# Substitutions in a minibinder against guanosine-3',5'-bis(diphosphate) 3'-pyrophosphohydrolase

The target is guanosine-3',5'-bis(diphosphate) 3'-pyrophosphohydrolase from Pseudomonadota.

Target sequence: MATAKLAEQLAIERHYGQFDKAGEPYIKHPERVANAVNTPEEKMAAWMHDLIEDTDTTADELLKLGFPVTVVDAILSLTKRPGESRVSAAHRTAANRIGVAVKLADVADNMNLDRLPQVTEKDLARLEEYKQVKLILEDAKVNRWNNFQ

Starting binder sequence: GDERVNEADLSDEERKEYRRKRDEAIRKRLSKVLGRPFEDGQDEFLDSLDDDEYYELMHKVVLGR

In silico complex, binder last:
């Protein structure tokens, strides 16, 4: 059975050579997202949440590596489809409990403009979109997935 | 995600400069981790590493720890 450590190792390997807009290795983003979530399955999904979108990794490959179907489904819920708006994607992610936890951490990391060398009008527009996504996901967290307490 | 540079969004000149900066950044980080200059191409030490050794090296190069 695959572990959060295997997910970390795979993500480091597959994102190797990818960089963010601030000139830092892109893997630091999945690392920050993984550190902001709690359960082993959330950490697996967090480390790997961009693998299908940003690398040649497939869902079938992840299943063959022994990752639980719950983790792979969460990653698919976090993978934007062609032509899908951010709002439509957020509603689809909202239907997956692990997806909600990971995407809230992902949005929080993306909303941190302090890492950018210069904040552009495009960056400010994306911040407004992330606020909308955050509202959708917080509603799902409280009203759909908070079944205890 | 959105913070990642997507090469498809870059002009040809932007993509060339991005790749140049990326390759330079990786080379500098690898040289620092190895304690010697690293040039692109084949490297007998790197070729000798098993998967676990290579993972530990990549981890240091990209995460700095």
């Amino acid at each position: 059975m695959a572990t959060a450590k295997l997910a970390e190792q795979l993500a480091i390997e597959r994102h190797y050579g990818q960089f963010d807009k601030a000139g830092e290795p892109y893997i630091k983003h999945p690392e920050r997202v993984a550190n902001a979530v709690n359960t082993p399955e959330e950490k697996m999904a967090a480390w790997m949440h961009d693998l299908i979108e940003d690398t040649d990794t497939t869902a079938d490959e992840l299943l063959k590596l022994g990752f639980p179907v719950t983790v792979v489904d969460a990653i698919l819920s976090l993978t934007k489809r062609p032509g899908e708006s951010r709002v439509s994607a957020a509603h689809r992610t909202a239907a997956n409990r692990i997806g909600v936890a990971v995407k809230l951490a992902d949005v929080a990391d993306n909303m941190n403009l302090d890492r950018l060398p210069q904040v552009t009008e495009k960056d400010l527009a994306r911040l407004e979109e992330y606020k909308q996504v955050k509202l959708i996901l917080e509603d799902a967290k409280v009203n759909r997935w908070n079944n205890f307490q | 995600g959105d913070e990642r540079v997507n090469e498809a969004d870059l002009s040809d000149e932007e993509r060339k400069e991005y790749r140049r900066k990326r390759d330079e950044a990786i080379r500098k980080r690898l040289s620092k981790v190895l304690g010697r200059p690293f040039e692109d191409g084949q490297d007998e030490f790197l070729d000798s590493l098993d998967d676990d050794e290579y993972y530990e090296l990549m981890h240091k190069v990209v995460l700095g720890r």

All structures and outcomes here are computed predictions, plausible but untested by experiment.

## Helix 3 and the segment before it

In the first trial, the binder substitution Leu63Lys is strongly disfavored by the calculation relative to the starting design. Leu63, on helix 3, rests against target Ile27, Lys28 and Glu31, whereas the lysine variant cannot be placed reliably on the target. A positive charge probably fits badly beside Ile27 and Lys28, even with an acid nearby.

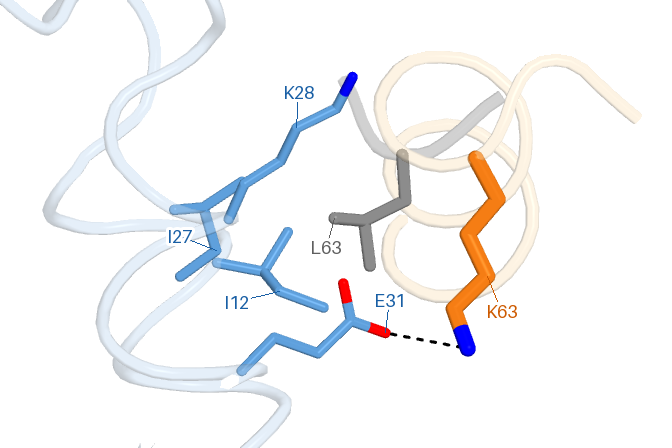
Leu63Lys beside target Ile12, Ile27, Lys28 and Glu31, with the old side chain gray, the new one orange and target residues blue. Throughout, dashed lines are the polar contacts of just the one model drawn; the text follows the consensus of the predictions, so the two can differ.

Gln42Leu/Asp50Ser leaves predicted binding about the same, so the starting design remains the running best. Neither original residue has a lasting contact with the target, nor does Ser50. On helix 2, Leu42 grazes target Tyr16 and binder Leu46 settles against that ring, while binder Val62 leaves it and binder Met58 leaves target Glu13. These gains and losses may cancel.

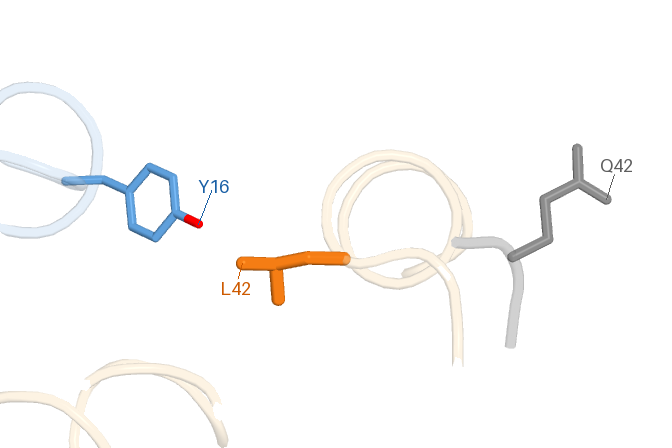
Gln42Leu near target Tyr16, with the old binder superposed on the new pose.

Leu63Asn gives a far poorer predicted binder, with no dependable binding geometry. Asparagine is close to leucine in size, but its polar amide is probably a poor replacement for hydrocarbon against target Ile27.

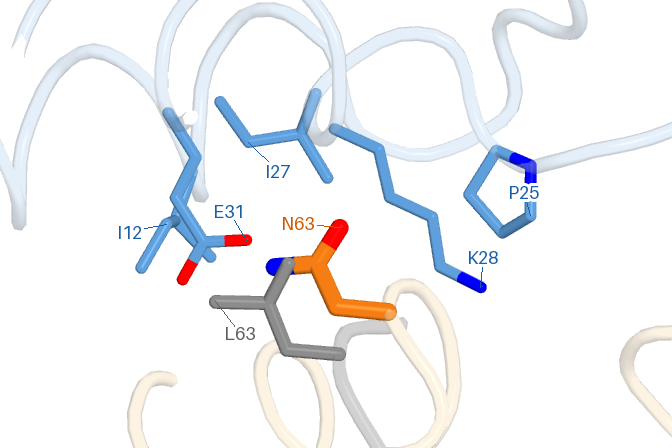
Leu63Asn, overlaid on the earlier pose, with target Ile12, Pro25, Ile27, Lys28 and Glu31.

The calculation also strongly disfavors Leu63Val. Valine keeps the position nonpolar, yet the binder's placement becomes uncertain. Shorter than leucine and branched nearer the backbone, it may not reach target Ile27, and it is generally less suited to a helix.

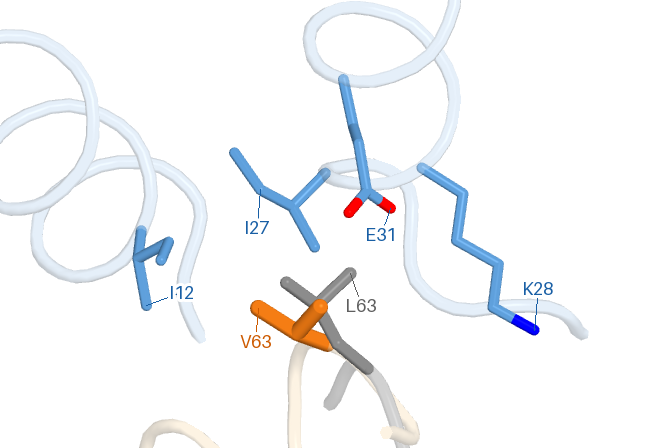
Leu63Val with target Ile12, Ile27, Lys28 and Glu31.

Leu63Tyr is a much poorer predicted binder as well, and Leu63 stays. No reliable complex emerges, perhaps because the rigid ring is too large for the space by target Ile27, Lys28 and Glu31. Together, these replacements suggest that the site selects for both leucine's shape and its nonpolar character.

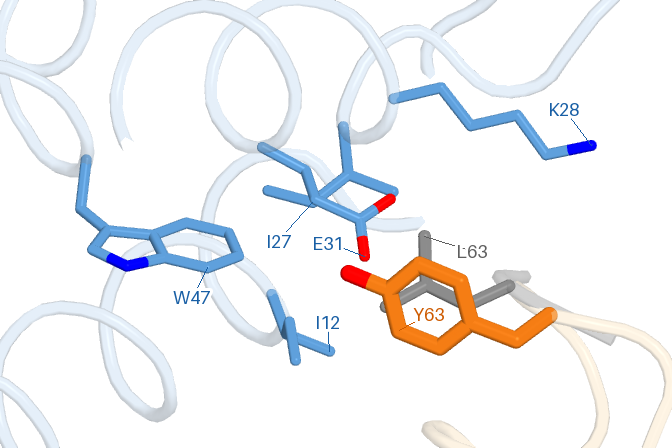
Leu63Tyr among target Ile12, Ile27, Lys28, Glu31 and Trp47.

## The N-terminal loop and helix 1

Glu3Lys/Ala25Glu is favored by the calculation and becomes the running best. In the binder's N-terminal loop, Glu3 forms salt bridges with target Arg32 and Arg115 but lies close to the like charges of target Asp20 and Asp109. Lys3 keeps the backbone hydrogen bond with target Lys21, donates hydrogen bonds to the backbone of target Asn110 and Asn112, and lies against Asn110 and Leu116.

These contacts and the relief of acid repulsion may outweigh the lost salt bridges and the like charge of target Arg115. On helix 1, residue 25 touches target Phe19 as either alanine or glutamate. The contacts change more at position 3, but the trial cannot assign the gain to either substitution.

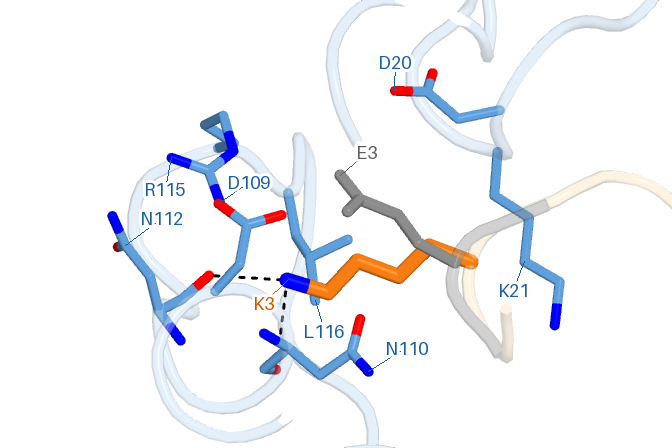
Glu3Lys with target Asp20, Lys21, Asp109, Asn110, Asn112, Arg115 and Leu116.

Against this new running best, Arg29Ile is heavily disfavored. Binder Arg29 pairs with target Glu24 and leans on target Pro25, despite the nearby positive charge of target Lys28. The variant has no well-defined position on the target, plausibly because isoleucine lacks both the reach and the charge for that salt bridge.

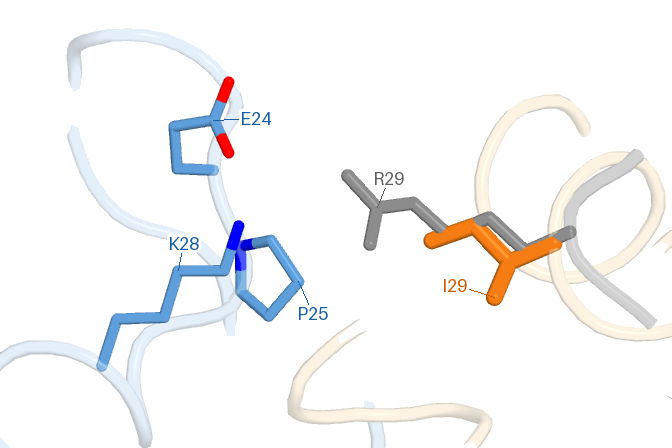
Arg29Ile beside target Glu24, Pro25 and Lys28.

Arg4Gln yields a far poorer predicted binder. Binder Arg4 lies along target Gln18, Tyr26 and Asp54 and forms a salt bridge with the last. With glutamine the complex is uncertain, which suggests that a shorter, neutral polar group cannot replace the guanidinium.

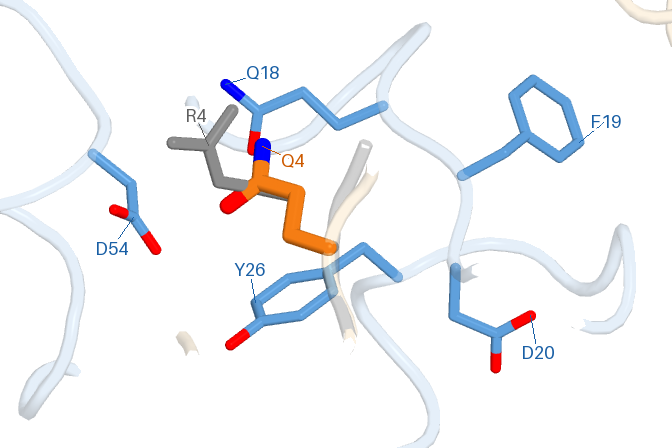
Arg4Gln with target Gln18, Phe19, Asp20, Tyr26 and Asp54.

The calculation is essentially indifferent to Asp2Ala, which is not carried forward. Binder Asp2 makes salt bridges with target Arg86 and Arg126 and a hydrogen bond to target Tyr130, whereas Ala2 nestles against target Asp20, Lys21 and Ala22. Binder Gly1 trades its hydrogen bonds to target Tyr26 and Asp50 for one to Asp109, and binder Lys3 gains packing with target Lys21 while losing its bond to Asn110. The loop appears to compensate by rearranging, so even a well-connected residue can be replaceable.

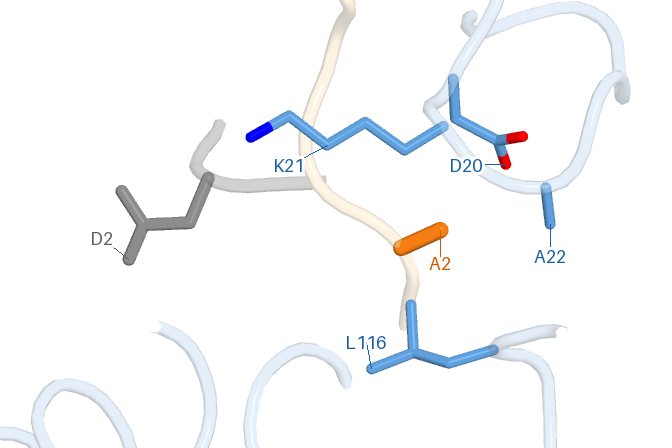
Asp2Ala with target Asp20, Lys21, Ala22 and Leu116, the old binder superposed on the new pose.

Glu25Gly is sharply disfavored. Glutamate, like alanine before it, contacts target Phe19, while the glycine variant finds no trustworthy placement. Glycine offers the ring no side chain, and its flexibility may also destabilize helix 1.

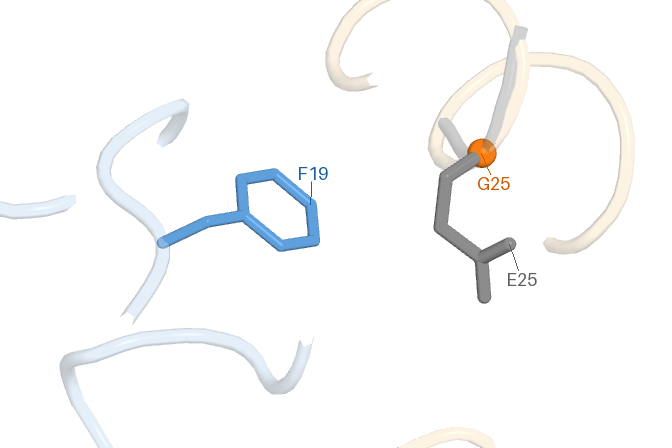
Glu25Gly, overlaid on the earlier pose, beside target Phe19.

Val5Phe makes a much poorer predicted binder. Binder Val5 shares a backbone hydrogen bond with target Phe19 and sits against target Lys21. The variant's binding mode is unresolved, but a bulky ring could prevent the close approach that the two backbones need.

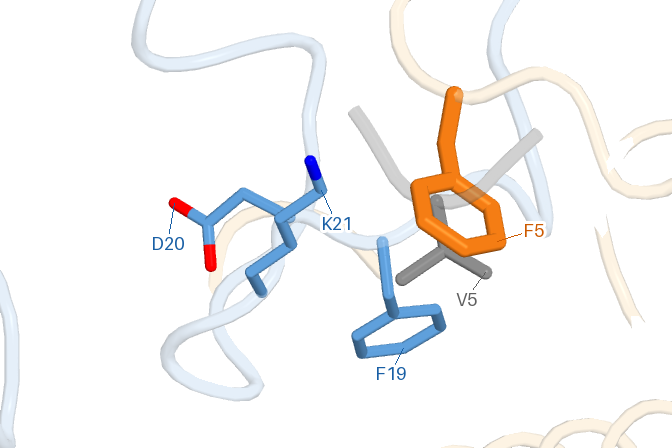
Val5Phe, overlaid on the earlier pose, with target Phe19, Asp20 and Lys21.

## The loop before helix 3 and the two ends of the binder

Asp50Ser alone is a better predicted binder and joins Glu3Lys/Ala25Glu in the running best. Binder position 50 lies in the loop between helices 2 and 3, where neither aspartate nor serine holds a consistent contact with the target. The contacts do not explain the gain.

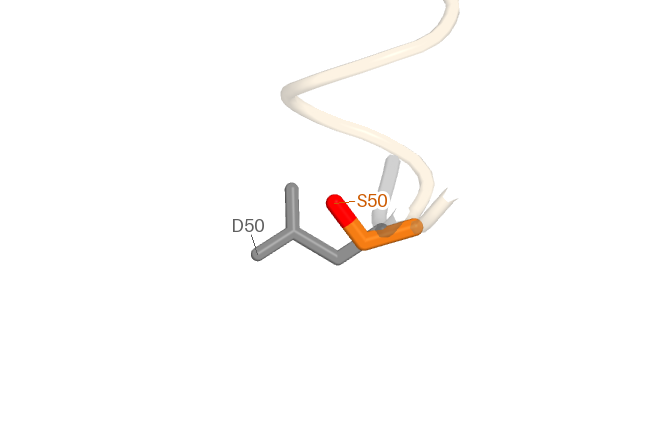
Asp50Ser in the binder, with no target residue near enough to be drawn.

Asp2Ile/Leu63Arg is strongly disfavored by the calculation and gives no credible complex. It removes Asp2's salt bridges to target Arg86 and Arg126 along with Leu63's packing against target Ile12, Ile27 and Glu31. The earlier trials make position 63 the likelier cause, although the two effects are not separated.

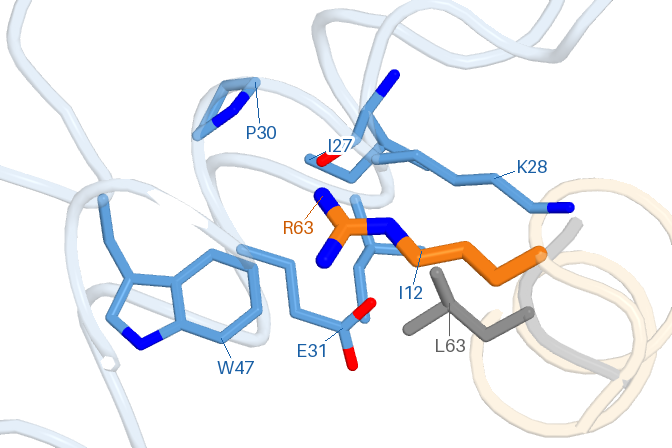
Leu63Arg, overlaid on the earlier pose, with target Ile12, Ile27, Lys28, Pro30, Glu31 and Trp47.

Asp2Thr/Tyr55Leu is a poorer predicted binder than the running best. Thr2 gives up the same salt bridges and only brushes target Asp20 and Tyr26, while binder Gly1 and Lys3 lose hydrogen bonds to target Asp54 and Asn110, respectively. On helix 3, Tyr55 lies against target Gln9 and Ile12, but the smaller leucine makes only glancing contact with Gln9 and Glu13. Loosening at either end, or both, could account for the decline.

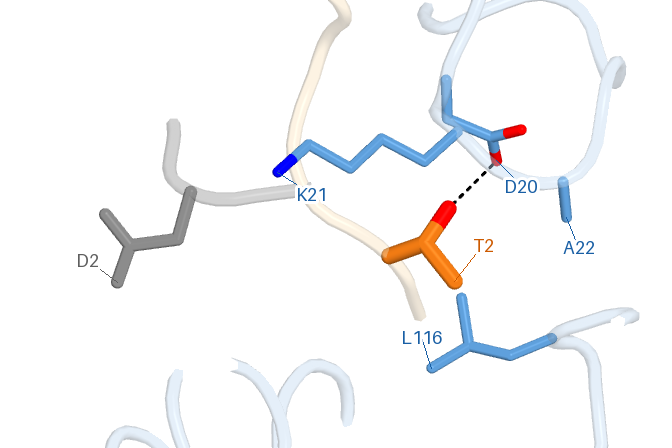
Asp2Thr with target Asp20, Lys21, Ala22 and Leu116, the old binder superposed on the new pose.

## Along the target's stretch from Tyr16 to Ile27

Gln42Leu is strongly favored by the calculation and enters the running best. Gln42 has no persistent target contact, and Leu42 itself only skims target Tyr16, but the surrounding contacts shift. Binder Ile26 and Leu46 now meet Tyr16, and binder Arg22 gains a hydrogen bond to the backbone of target Gly17. In exchange, binder Met58, His59 and Val62 lose contact with target Glu13, Ile12 and Tyr16, respectively.

Leucine may help organize a nonpolar cluster around the tyrosine ring. Gln42Leu/Asp50Ser makes little difference to the starting design, so its benefit appears to depend on the Glu3Lys/Ala25Glu background.

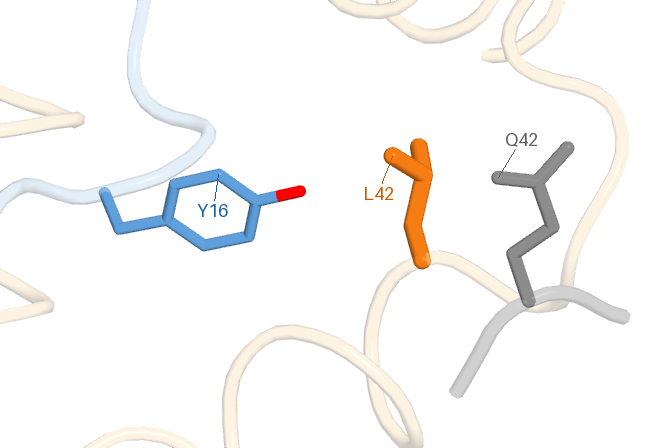
Gln42Leu beside target Tyr16, with the old binder superposed on the new pose.

Val5Gln produces a far poorer predicted binder. Valine fits against target Asp20 and Lys21 while its backbone bonds to target Phe19, and the glutamine variant has no secure placement. As phenylalanine is disfavored too, the position probably needs a compact, branched side chain that supports an extended backbone.

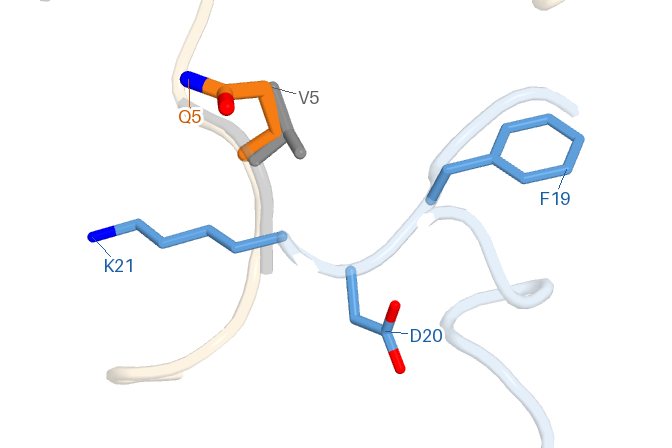
Val5Gln with target Phe19, Asp20 and Lys21.

The calculation heavily disfavors Gly1Glu/Tyr18Leu and leaves its complex ill-defined. The backbone of binder Gly1 hydrogen-bonds to target Tyr26 and Asp50, so glutamate would bring bulk and negative charge beside an acid. Binder Tyr18 contacts target Phe19 and hydrogen-bonds to its backbone, a bond that leucine's side chain cannot make. Either substitution could be responsible.

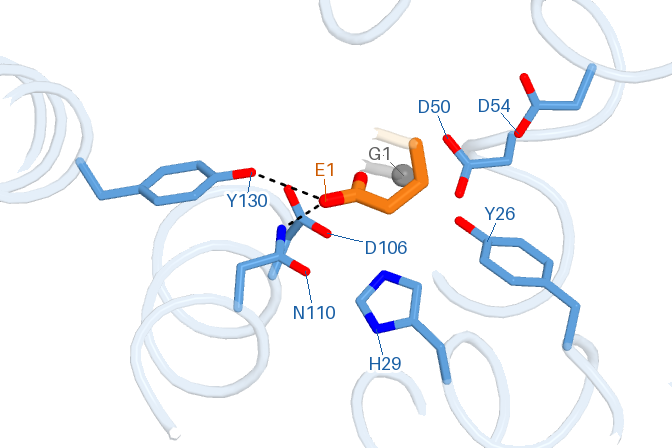
Gly1Glu among target Tyr26, His29, Asp50, Asp54, Asp106, Asn110 and Tyr130.

Val62Lys is a much poorer predicted binder. On helix 3, Val62 covers target Pro25 and Ile27, and with lysine no convincing bound arrangement appears. The likely cost is placing a long, charged side chain on a nonpolar patch.

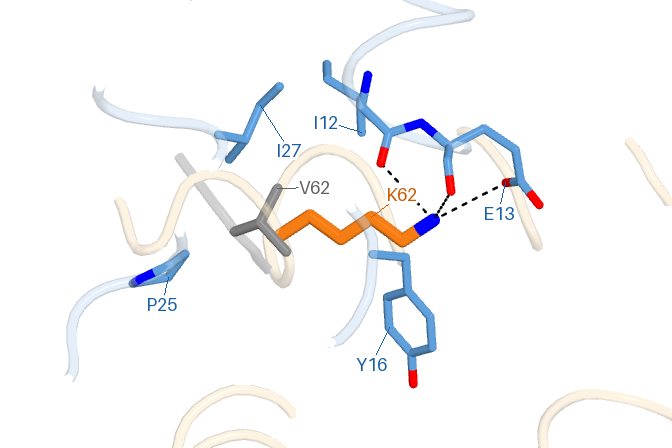
Val62Lys with target Ile12, Glu13, Tyr16, Pro25 and Ile27.

## The interface as a whole

The best design overall carries Glu3Lys/Ala25Glu/Gln42Leu/Asp50Ser. It is a far better predicted binder than the start, and its interface is modelled with confidence.

Final binder sequence: GDKRVNEADLSDEERKEYRRKRDEEIRKRLSKVLGRPFEDGLDEFLDSLSDDEYYELMHKVVLGR

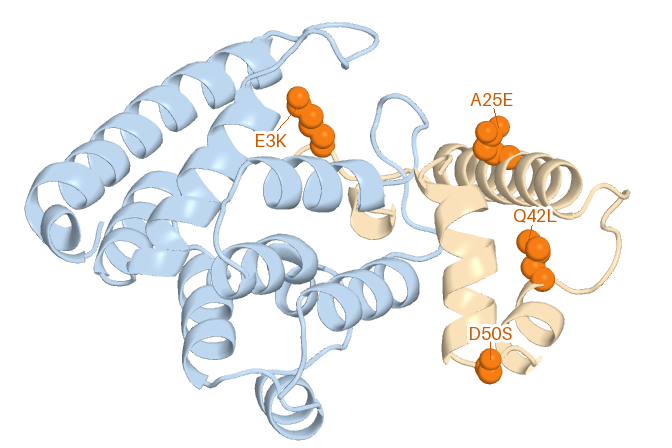
The final complex, with the target pale blue, the binder pale orange and side chains that differ from the start as orange spheres.

In the binder's N-terminal loop, the predictions favor Arg4 paired with target Asp54 and a compact Val5 whose backbone bonds to target Phe19. The favored loop also has Gly1 near target Asp50 and Lys3 reaching the target backbone at Asp109, Asn110 and Asn112, although neither position is tested alone. Position 2 accepts aspartate or alanine.

In the middle of the interface, the predictions favor binder Tyr18, Arg22, Ile26 and a side chain at position 25 around target Phe19, with Arg29 bridging to target Glu24. Nonpolar Leu42 and Leu46 suit the surroundings of target Tyr16. Leu42 and the noncontacting Ser50 show their benefit only with Glu3Lys/Ala25Glu present.

On helix 3, the predictions favor aliphatic Val62 and Leu63 over target Ile12, Pro25 and Ile27, with less direct support for Tyr55. They argue against charge on this patch, a different side-chain shape at 63, longer or bulkier residues at 5, glycine at 25, and loss of the arginine at 4 or 29.